Researcher: The site on this bacterial conjugal transfer protein mixes exposed hydrophobic side chains with charges of both signs. A binder has to cover the former without stranding the latter away from water or a partner.

The target sequence is: MFNDWFVLLKKLSKNNYSTKDIICPECGQKNIECIFVGNSTTHIGYLPIWCRSCNKGIQISRVEIPKKVNMIEFGDLEAIKNMIPSFEHIVPK

The starting antibody Fv is: VH: EVQLVESGGGLIQPGGSLRLSCAASGLYFESIFQSWVRQAPGKGLEWVSVITLLETIKYADSVKGRFTISRDNSKNTLYLQMNSLRAEDTAVYYCARDTIDSRSWGQGTLVTVSS VL: DIQMTQSPSSLSASVGDRVTITCQASQDVGKFLNWYQQKPGKAPKLLIYDATTLETGVPSRFSGSGSGTDFTFTISSLQPEDIATYYCQQGGTYPETFGQGTRLEIK

The predicted pose of the binder on its target:
């Protein structure tokens, strides 16, 4: 399953990180969410990607943030808390 | 685990050119960043260049205009074309690859630029 | 460019000692601070990423703390195999920059 999340990441990167119609590789539901958290000046941050239905996902610990996507600033702890749930992180076996 | 192997280093005269390769093997994951980092003998580490998942390319000021980073994803290989080499380019050149939660390094290839 | 200043430049300690190395960034790098161990003739080995997260397979005696500009690397009980040069490195902005290194020796 971990490799499926890499395939999903590549799909997102090619489609400006639109989650519309993206299928969760764990449960098959169309409930994928993601939001960049980072520095809007440097465009470096991290990216959680999770499924609303099964509460599983991955987090990219260091990533380049595209210039034309929505993001949360580092330090906006309320936005992070409100928009990003606790989810189970899928890891390589 | 990804294993990275650099090649293409050697002895070259100033003004010459070399092309470095970094082949990845083992468990393959998409790279978020692919980088070249160098270390002159007895000195610290210096970032040289990066190519990202989003195809952004950046260079250290010391190599801009002389070095070109590229990759061939079908061969899982990163390249550094080095032109107009100078004595101060003498270093061990490492490739590095950032994945979701880690950075892997190759063992390095030595480039010596000397008359 | 962000300057990374490590302290001390060299350090001598006994087996079993607690060792602390600091790294100061000239600008806020968030959590994007790595710690590397490098032994002579070898590539750098990642020990800690995101300032505090231990890389898989790295012994638990190694730890990191801090965020923003001030970072600390700790070896809780020094072992003979920990002789190396240690580097911090920021990845929060281009170009990536490294500290000048800390050479650690055993007394």
């Amino acid at each position: 399953m971990f490799n499926d999340w890499f395939v999903l990441l590549k799909k997102l990167s090619k489609n400006n990180y639109s989650t519309k119609d993206i299928i969760c590789p764990e449960c098959g539901q169309k409930n994928i969410e993601c939001i960049f958290v980072g520095n809007s000046t440097t465009h470096i941050g991290y990216l959680p990607i999770w499924c609303r239905s099964c509460n599983k996902g991955i987090q990219i610990s260091r990533v380049e943030i595209p210039k034309k996507v929505n993001m949360i600033e580092f330090g906006d702890l309320e936005a992070i808390k409100n928009m990003i749930p606790s989810f189970e992180h899928i890891v390589p076996k | 685990e990804v294993q990275l192997v650099e090649s293409g280093g050697g002895l070259i005269q100033p003004g010459g050119s070399l092309r470095l390769s970094c082949a990845a093997s083992g468990l393959y994951f998409e790279s978020i960043f692919q980088s070249w980092v160098r270390q002159a003998p007895g000195k610290g580490l210096e970032w040289v260049s990066v190519i990202t998942l989003l195809e952004t390319i950046k260079y250290a000021d010391s190599v801009k205009g002389r070095f070109t980073i590229s990759r061939d994803n079908s061969k899982n290989t990163l390249y550094l074309q080095m032109n107009s080499l100078r004595a101060e380019d003498t270093a061990v050149y490492y490739c590095a690859r950032d994945t979701i939660d880690s950075r892997s390094w190759g063992q390095g290839t030595l480039v010596t630029v000397s008359s | 460019d962000i300057q990374m200043t490590q302290s001390p430049s060299s350090l001598s300690a006994s087996v079993g000692d607690r060792v602390t190395i600091t790294c100061q960034a000239s600008q806020d790098v968030g959590k994007f601070l790595n710690w590397y161990q490098q032994k002579p003739g070898k590539a750098p080995k990642l020990l800690i990423y995101d300032a505090t997260t231990l890389e898989t397979g790295v012994p638990s005696r190694f730890s990191g703390s801090g965020s923003g500009t001030d970072f600390t690397f700790t070896i809780s009980s020094l072992q003979p195999e920990d002789i190396a040069t240690y580097y911090c490195q920021q990845g929060g902005t281009y170009p990536e920059t490294f500290g000048q290194g800390t050479r650690l020796e055993i007394k």

Modeller: The structures, and every judgement that binding rises, falls or holds, are computed rather than measured. H: and L: mark the binder's heavy and light chains, and target residues have no prefix. Numbering is sequential along each chain.

Researcher: Gain, loss or no change from H:E30I + L:Y94P?

Modeller: A large predicted loss. In CDR-H1, H:I30 still touches F6 but cannot keep the glutamate's salt bridge to K10. In CDR-L3, proline hardly reaches I44, which the tyrosine covered. Either replacement could be responsible. The starting design stays the parent, the best so far.

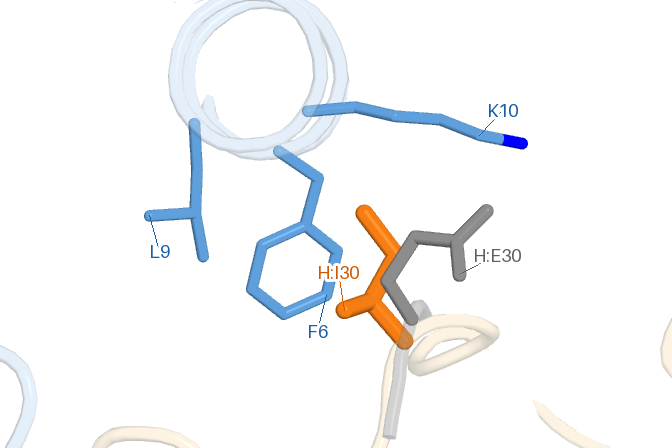
H:E30I beside F6, L9 and K10, with the old side chain gray, the new one orange and target residues blue. Dashes in these pictures mark polar contacts in a single prediction; only those that persist from model to model count as bonds in the text.

Researcher: Does H:I32E + H:D101Q + L:G92V reduce affinity?

Modeller: Yes, predicted affinity falls sharply. In the parent, H:I32 lies against I60 and V63, H:D101 grazes S61, and the L:G92 backbone hydrogen-bonds to T42. The variant cannot be placed reliably, so a penalty for putting charge against hydrophobic residues is only a guess.

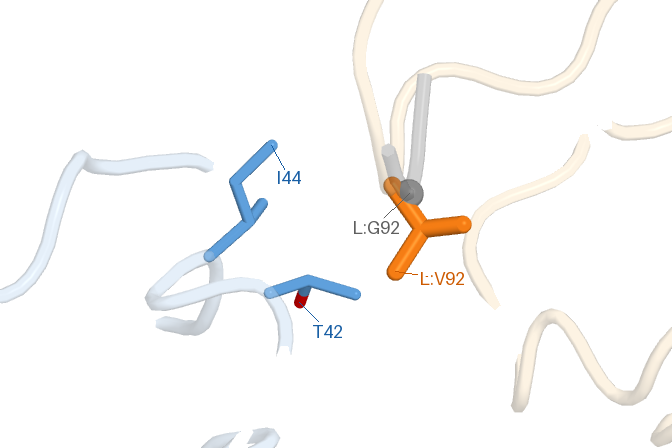
L:G92V near T42 and I44, with the variant laid onto the parent's pose.

Researcher: Is L:G30Y + L:G91L an improvement or a regression?

Modeller: A predicted improvement, and the new parent. L:G30 in CDR-L1 had no stable contact, whereas tyrosine meets Y46 and F74. L:L91 rests against R62, where glycine offered a backbone hydrogen bond, and L:D50 gains a hydrogen bond to S61. Both new side chains plausibly help by covering surface that glycine left bare.

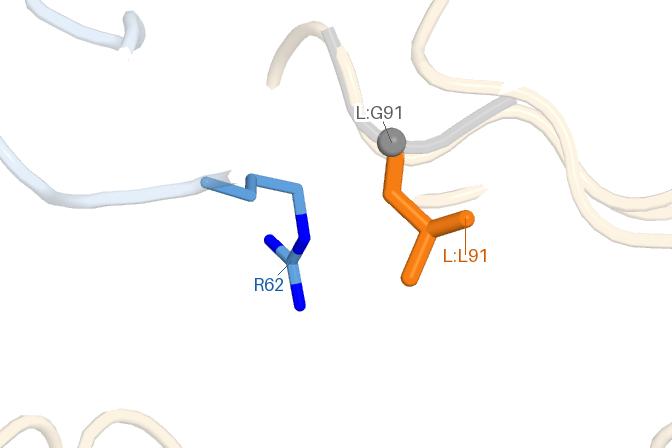
L:G91L beside R62.

Researcher: Give a verdict on H:F33Q + H:L53S + L:Y30W: tighter, looser or the same?

Modeller: Much looser, as modelled. H:F33 lay against R62 and V63, while glutamine only hydrogen-bonds to R62. H:S53 in CDR-H2 touches F6 instead of S13, and L:W30 keeps the tyrosine's partners. The binder shifts, losing the H:T52 hydrogen bond to E64. The smaller, polar heavy-chain residues may seat it less well.

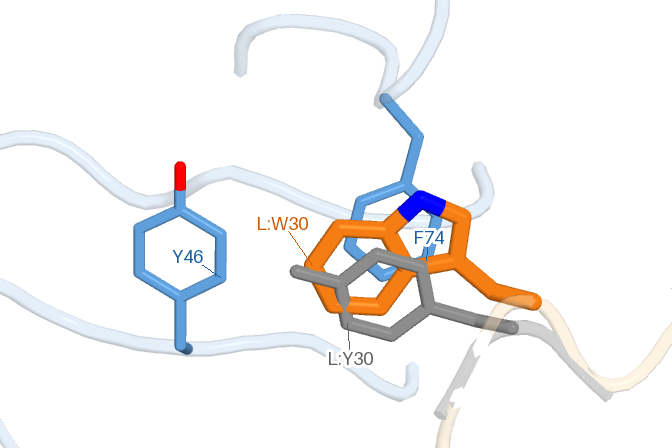
L:Y30W beside Y46 and F74.

Researcher: Is H:F33K + H:L53T + L:Y30M a stronger or weaker binder than the parent?

Modeller: Far weaker, by prediction. Lysine puts a positive charge beside R62 where a ring used to sit, which probably repels it. The binder moves, H:T53 trades S13 for F6 and K10, and L:M30 leaves Y46 for G38, N39 and I44 while keeping F74.

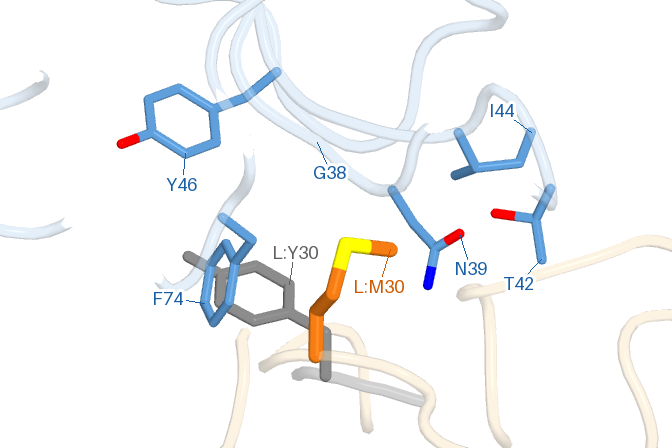
L:Y30M among G38, N39, I44, Y46 and F74.

Researcher: Does H:Y28I + H:I100P + L:Y30F improve binding?

Modeller: No, predicted binding is about the same, so the parent stays. H:Y28 had little contact to lose. Proline in CDR-H3 keeps the isoleucine's contacts with F6 and I60 but loses its backbone hydrogen bond to S61. L:F30 holds F74 and swaps Y46 for N39. A salt bridge gained between L:E96 and R62 may offset the losses.

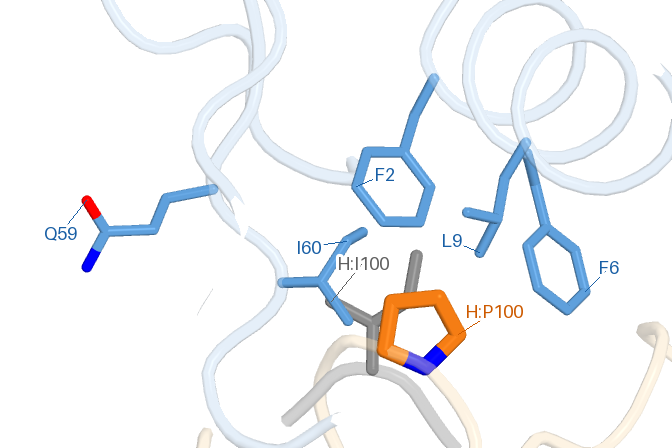
H:I100P near F2, F6, L9, Q59 and I60.

Researcher: Gain, loss or no change from H:I100P + L:K31I + L:F32Y?

Modeller: A predicted gain, and all three carry forward. L:Y32 keeps the phenylalanine's contacts with I44, G45, R62 and F74 and adds hydrogen bonds to the backbone of G45, Y46 and S61. A hydroxyl that satisfies backbone groups is the likeliest explanation, though it is not isolated. H:P100 touches F2 and F6 rather than F6 and I60, and neither L:K31 nor L:I31 steadily engages the target.

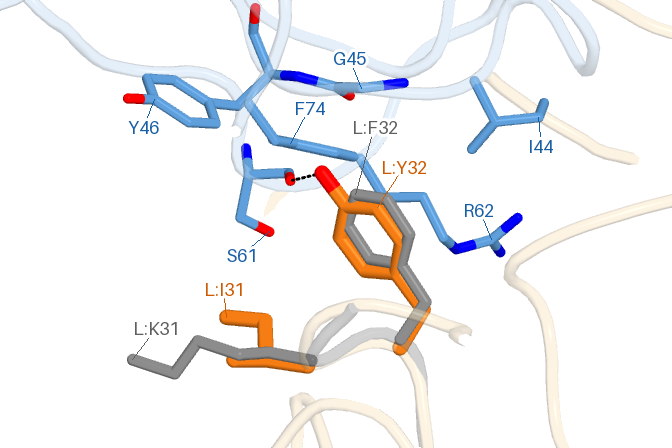
L:F32Y and L:K31I, shown with I44, G45, Y46, S61, R62 and F74.

Researcher: Does H:E30I + H:D98E + L:T93S reduce affinity?

Modeller: No, it raises predicted affinity, and this becomes the parent. H:I30 gives up the K10 salt bridge to lie along F6, L9 and K10, a helical surface that should suit a hydrophobic residue. H:E98 keeps the R62 salt bridge with a longer side chain, while L:S93 largely lets go of T42. H:E30I also appeared in the first variant, which casts suspicion on L:Y94P there, although the backgrounds differ.

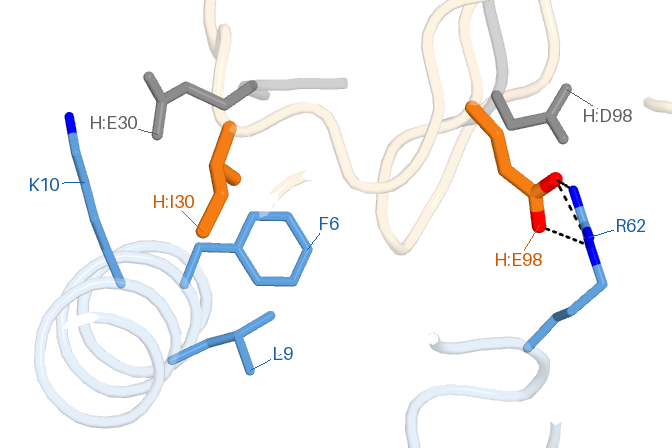
H:E30I and H:D98E with F6, L9, K10 and R62.

Researcher: Is H:T56L + L:Y32L + L:D50A an improvement or a regression?

Modeller: A large predicted regression. Each replacement removes hydrogen bonding: H:T56 to E64, L:Y32 to the target backbone, and L:D50 in CDR-L2 to S61. Both leucines still touch the target, which suggests that nonpolar contact alone cannot stand in for these bonds.

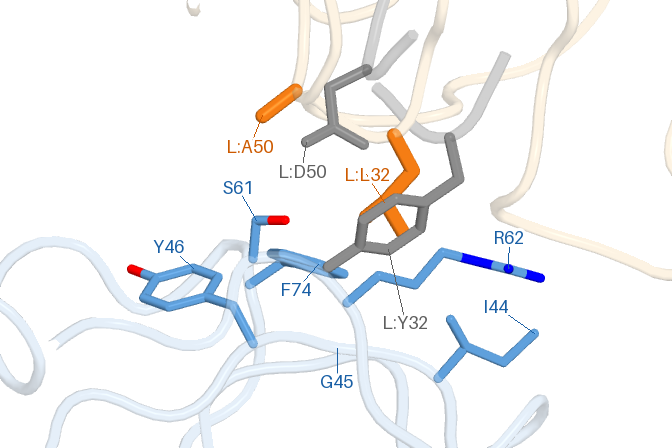
L:Y32L and L:D50A with I44, G45, Y46, S61, R62 and F74.

Researcher: Your verdict on H:Y28L + H:F33Y + H:T56E: tighter, looser or the same?

Modeller: Looser, by prediction. H:E56 replaces a hydrogen bond to E64 with a nearby like charge. H:Y33 bonds to the R62 backbone but loses I44 and V63, and H:L28, like the tyrosine, makes no lasting contact. The binder shifts, perhaps through repulsion or the added hydroxyl, and H:I30 leaves L9 and K10.

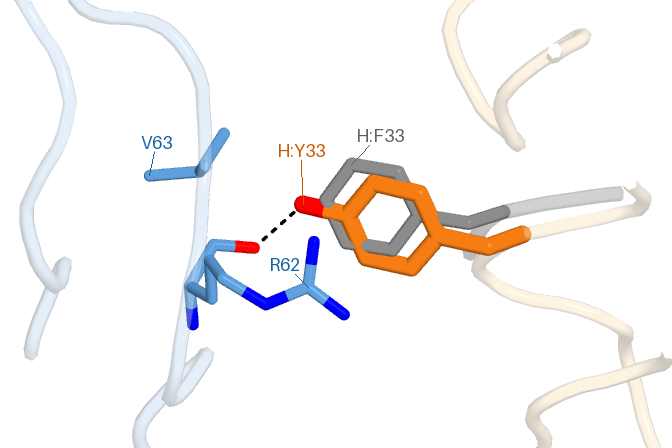
H:F33Y near R62 and V63, with the parent laid onto the new pose.

Researcher: Is H:F33H + H:R103N + L:Y30N stronger or weaker than the parent?

Modeller: Much weaker, as computed. Histidine also bonds to the R62 backbone while giving up I44 and V63. H:N103 in CDR-H3 loses the arginine's hydrogen bond to S61, L:N30 keeps F74 but not Y46, and the binder is displaced. The new polar contact apparently cannot repay these losses.

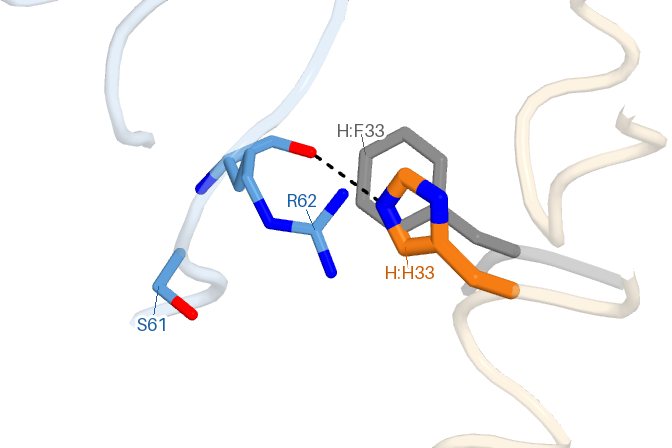
H:F33H near S61 and R62, with the parent laid onto the new pose.

Researcher: Does H:P100M + L:Y32V + L:L91Q improve binding?

Modeller: No, it is a large predicted regression. Valine loses the tyrosine's whole network, probably because it is too short and has no hydroxyl. L:Q91 stays against R62 without the backbone hydrogen bond that the parent's leucine makes. The binder repositions, with H:M100 meeting F2, Q59 and P92 instead of F6 and I60.

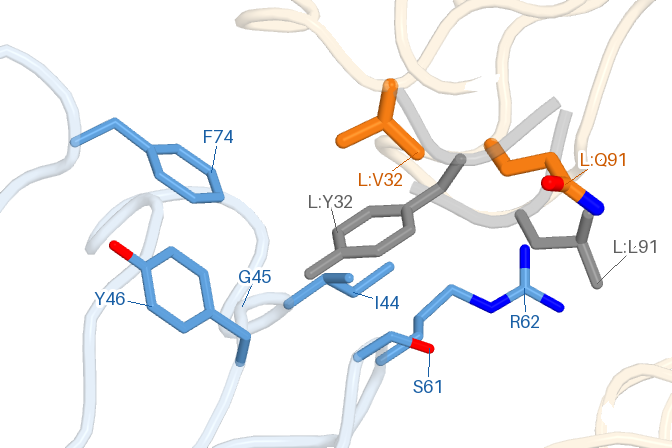
L:Y32V and L:L91Q with I44, G45, Y46, S61, R62 and F74.

Researcher: Gain, loss or no change from H:P100W + L:Y30W + L:Y32W?

Modeller: A large predicted loss. L:W32 keeps most of the tyrosine's contacts but no longer hydrogen-bonds to G45 or Y46. L:W30 retains Y46 and F74, while H:W100 leaves I60, reaches F2, V91 and P92, and bonds to S61 through its backbone. The missing hydrogen bonds may matter, but the contacts do not fully explain so large a drop.

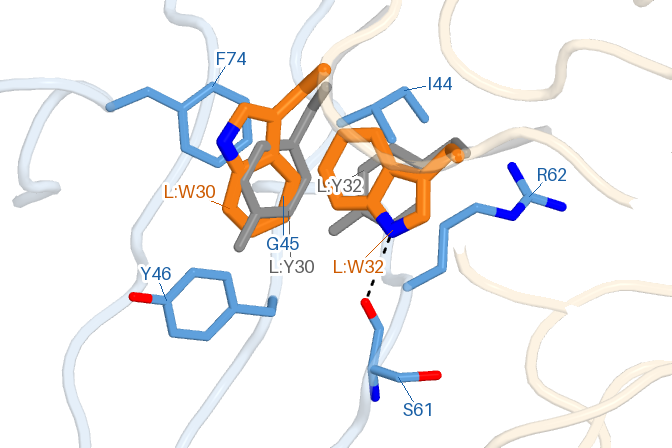
L:Y32W and L:Y30W with I44, G45, Y46, S61, R62 and F74.

Researcher: Does H:Y28S + H:R103Y reduce affinity?

Modeller: Yes, it reduces predicted affinity. H:Y28 had no settled contact, and serine only brushes N3. H:Y103 loses the hydrogen bond to S61, making it the likelier cause. The binder shifts, taking H:I30 off L9 and K10, and H:I32 off V63.

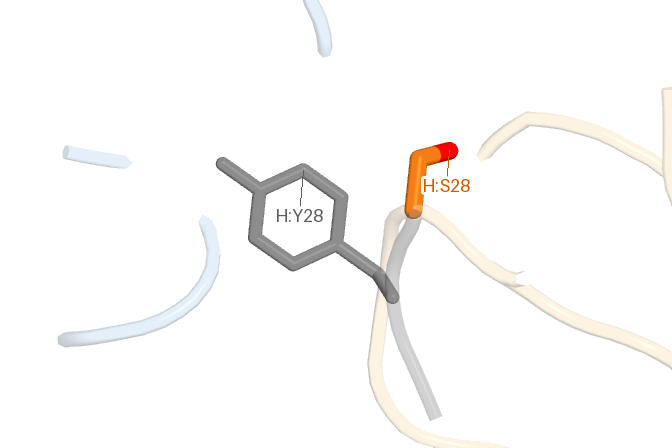
H:Y28S, with the parent laid onto the new pose and no target residue close enough to draw.

Researcher: Is H:F33Y + H:R103L + L:L91H an improvement or a regression?

Modeller: A large predicted regression. In the parent, H:F33 covers I44, R62 and V63, H:R103 bonds to S61, and L:L91 holds R62, so all three replacements face the same target loop. No trustworthy arrangement emerges for the variant, so its contacts cannot explain the result.

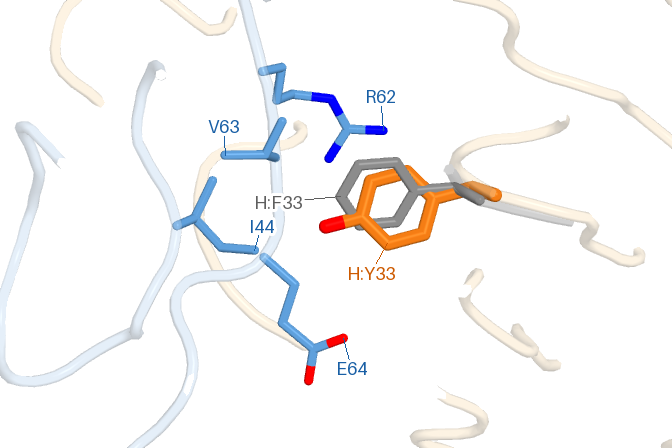
H:F33Y near I44, R62, V63 and E64, with the variant laid onto the parent's pose.

Researcher: Which design is best overall?

Modeller: The one carrying H:E30I + H:D98E + H:I100P + L:G30Y + L:K31I + L:F32Y + L:G91L + L:T93S. It is predicted to bind far better than the start, with a confidently modelled interface.

Its sequence is: VH: EVQLVESGGGLIQPGGSLRLSCAASGLYFISIFQSWVRQAPGKGLEWVSVITLLETIKYADSVKGRFTISRDNSKNTLYLQMNSLRAEDTAVYYCARETPDSRSWGQGTLVTVSS VL: DIQMTQSPSSLSASVGDRVTITCQASQDVYIYLNWYQQKPGKAPKLLIYDATTLETGVPSRFSGSGSGTDFTFTISSLQPEDIATYYCQQLGSYPETFGQGTRLEIK

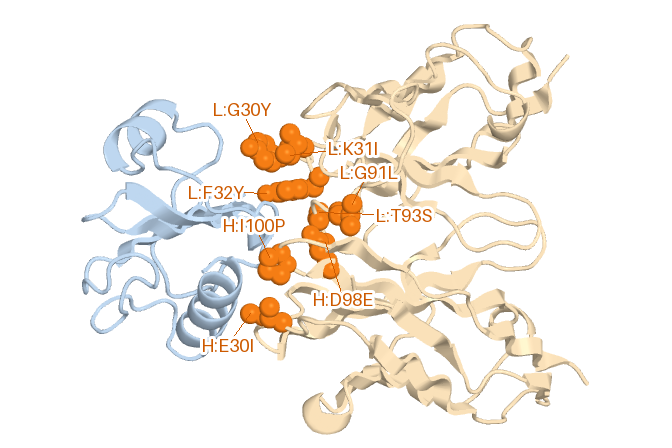
The final complex, with the target pale blue, the binder pale orange and side chains that differ from the start as orange spheres.

Researcher: What does this target want from a binder?

Modeller: Replacements came in groups, so preferences at single positions are inferences. The predictions favor surrounding R62 with an acid, H:E98, and nonpolar side chains, H:F33 and L:L91. Its neighbours take hydrogen bonds: S61 with L:D50 and H:R103, and E64 with H:T52 and H:T56. L:Y32 supplies both a ring and a hydroxyl for the backbone around G45. L:Y30 covers Y46 and F74, with phenylalanine apparently tolerated, and L:Y94 covers I44. Compact hydrophobic residues, H:I30 and H:P100, suit the surface around F6.

The predictions disfavor like charges beside R62 or E64, polar substitutes for H:F33, replacing H:R103, exchanging L:Y32 for smaller or larger residues, and loading the interface with tryptophans.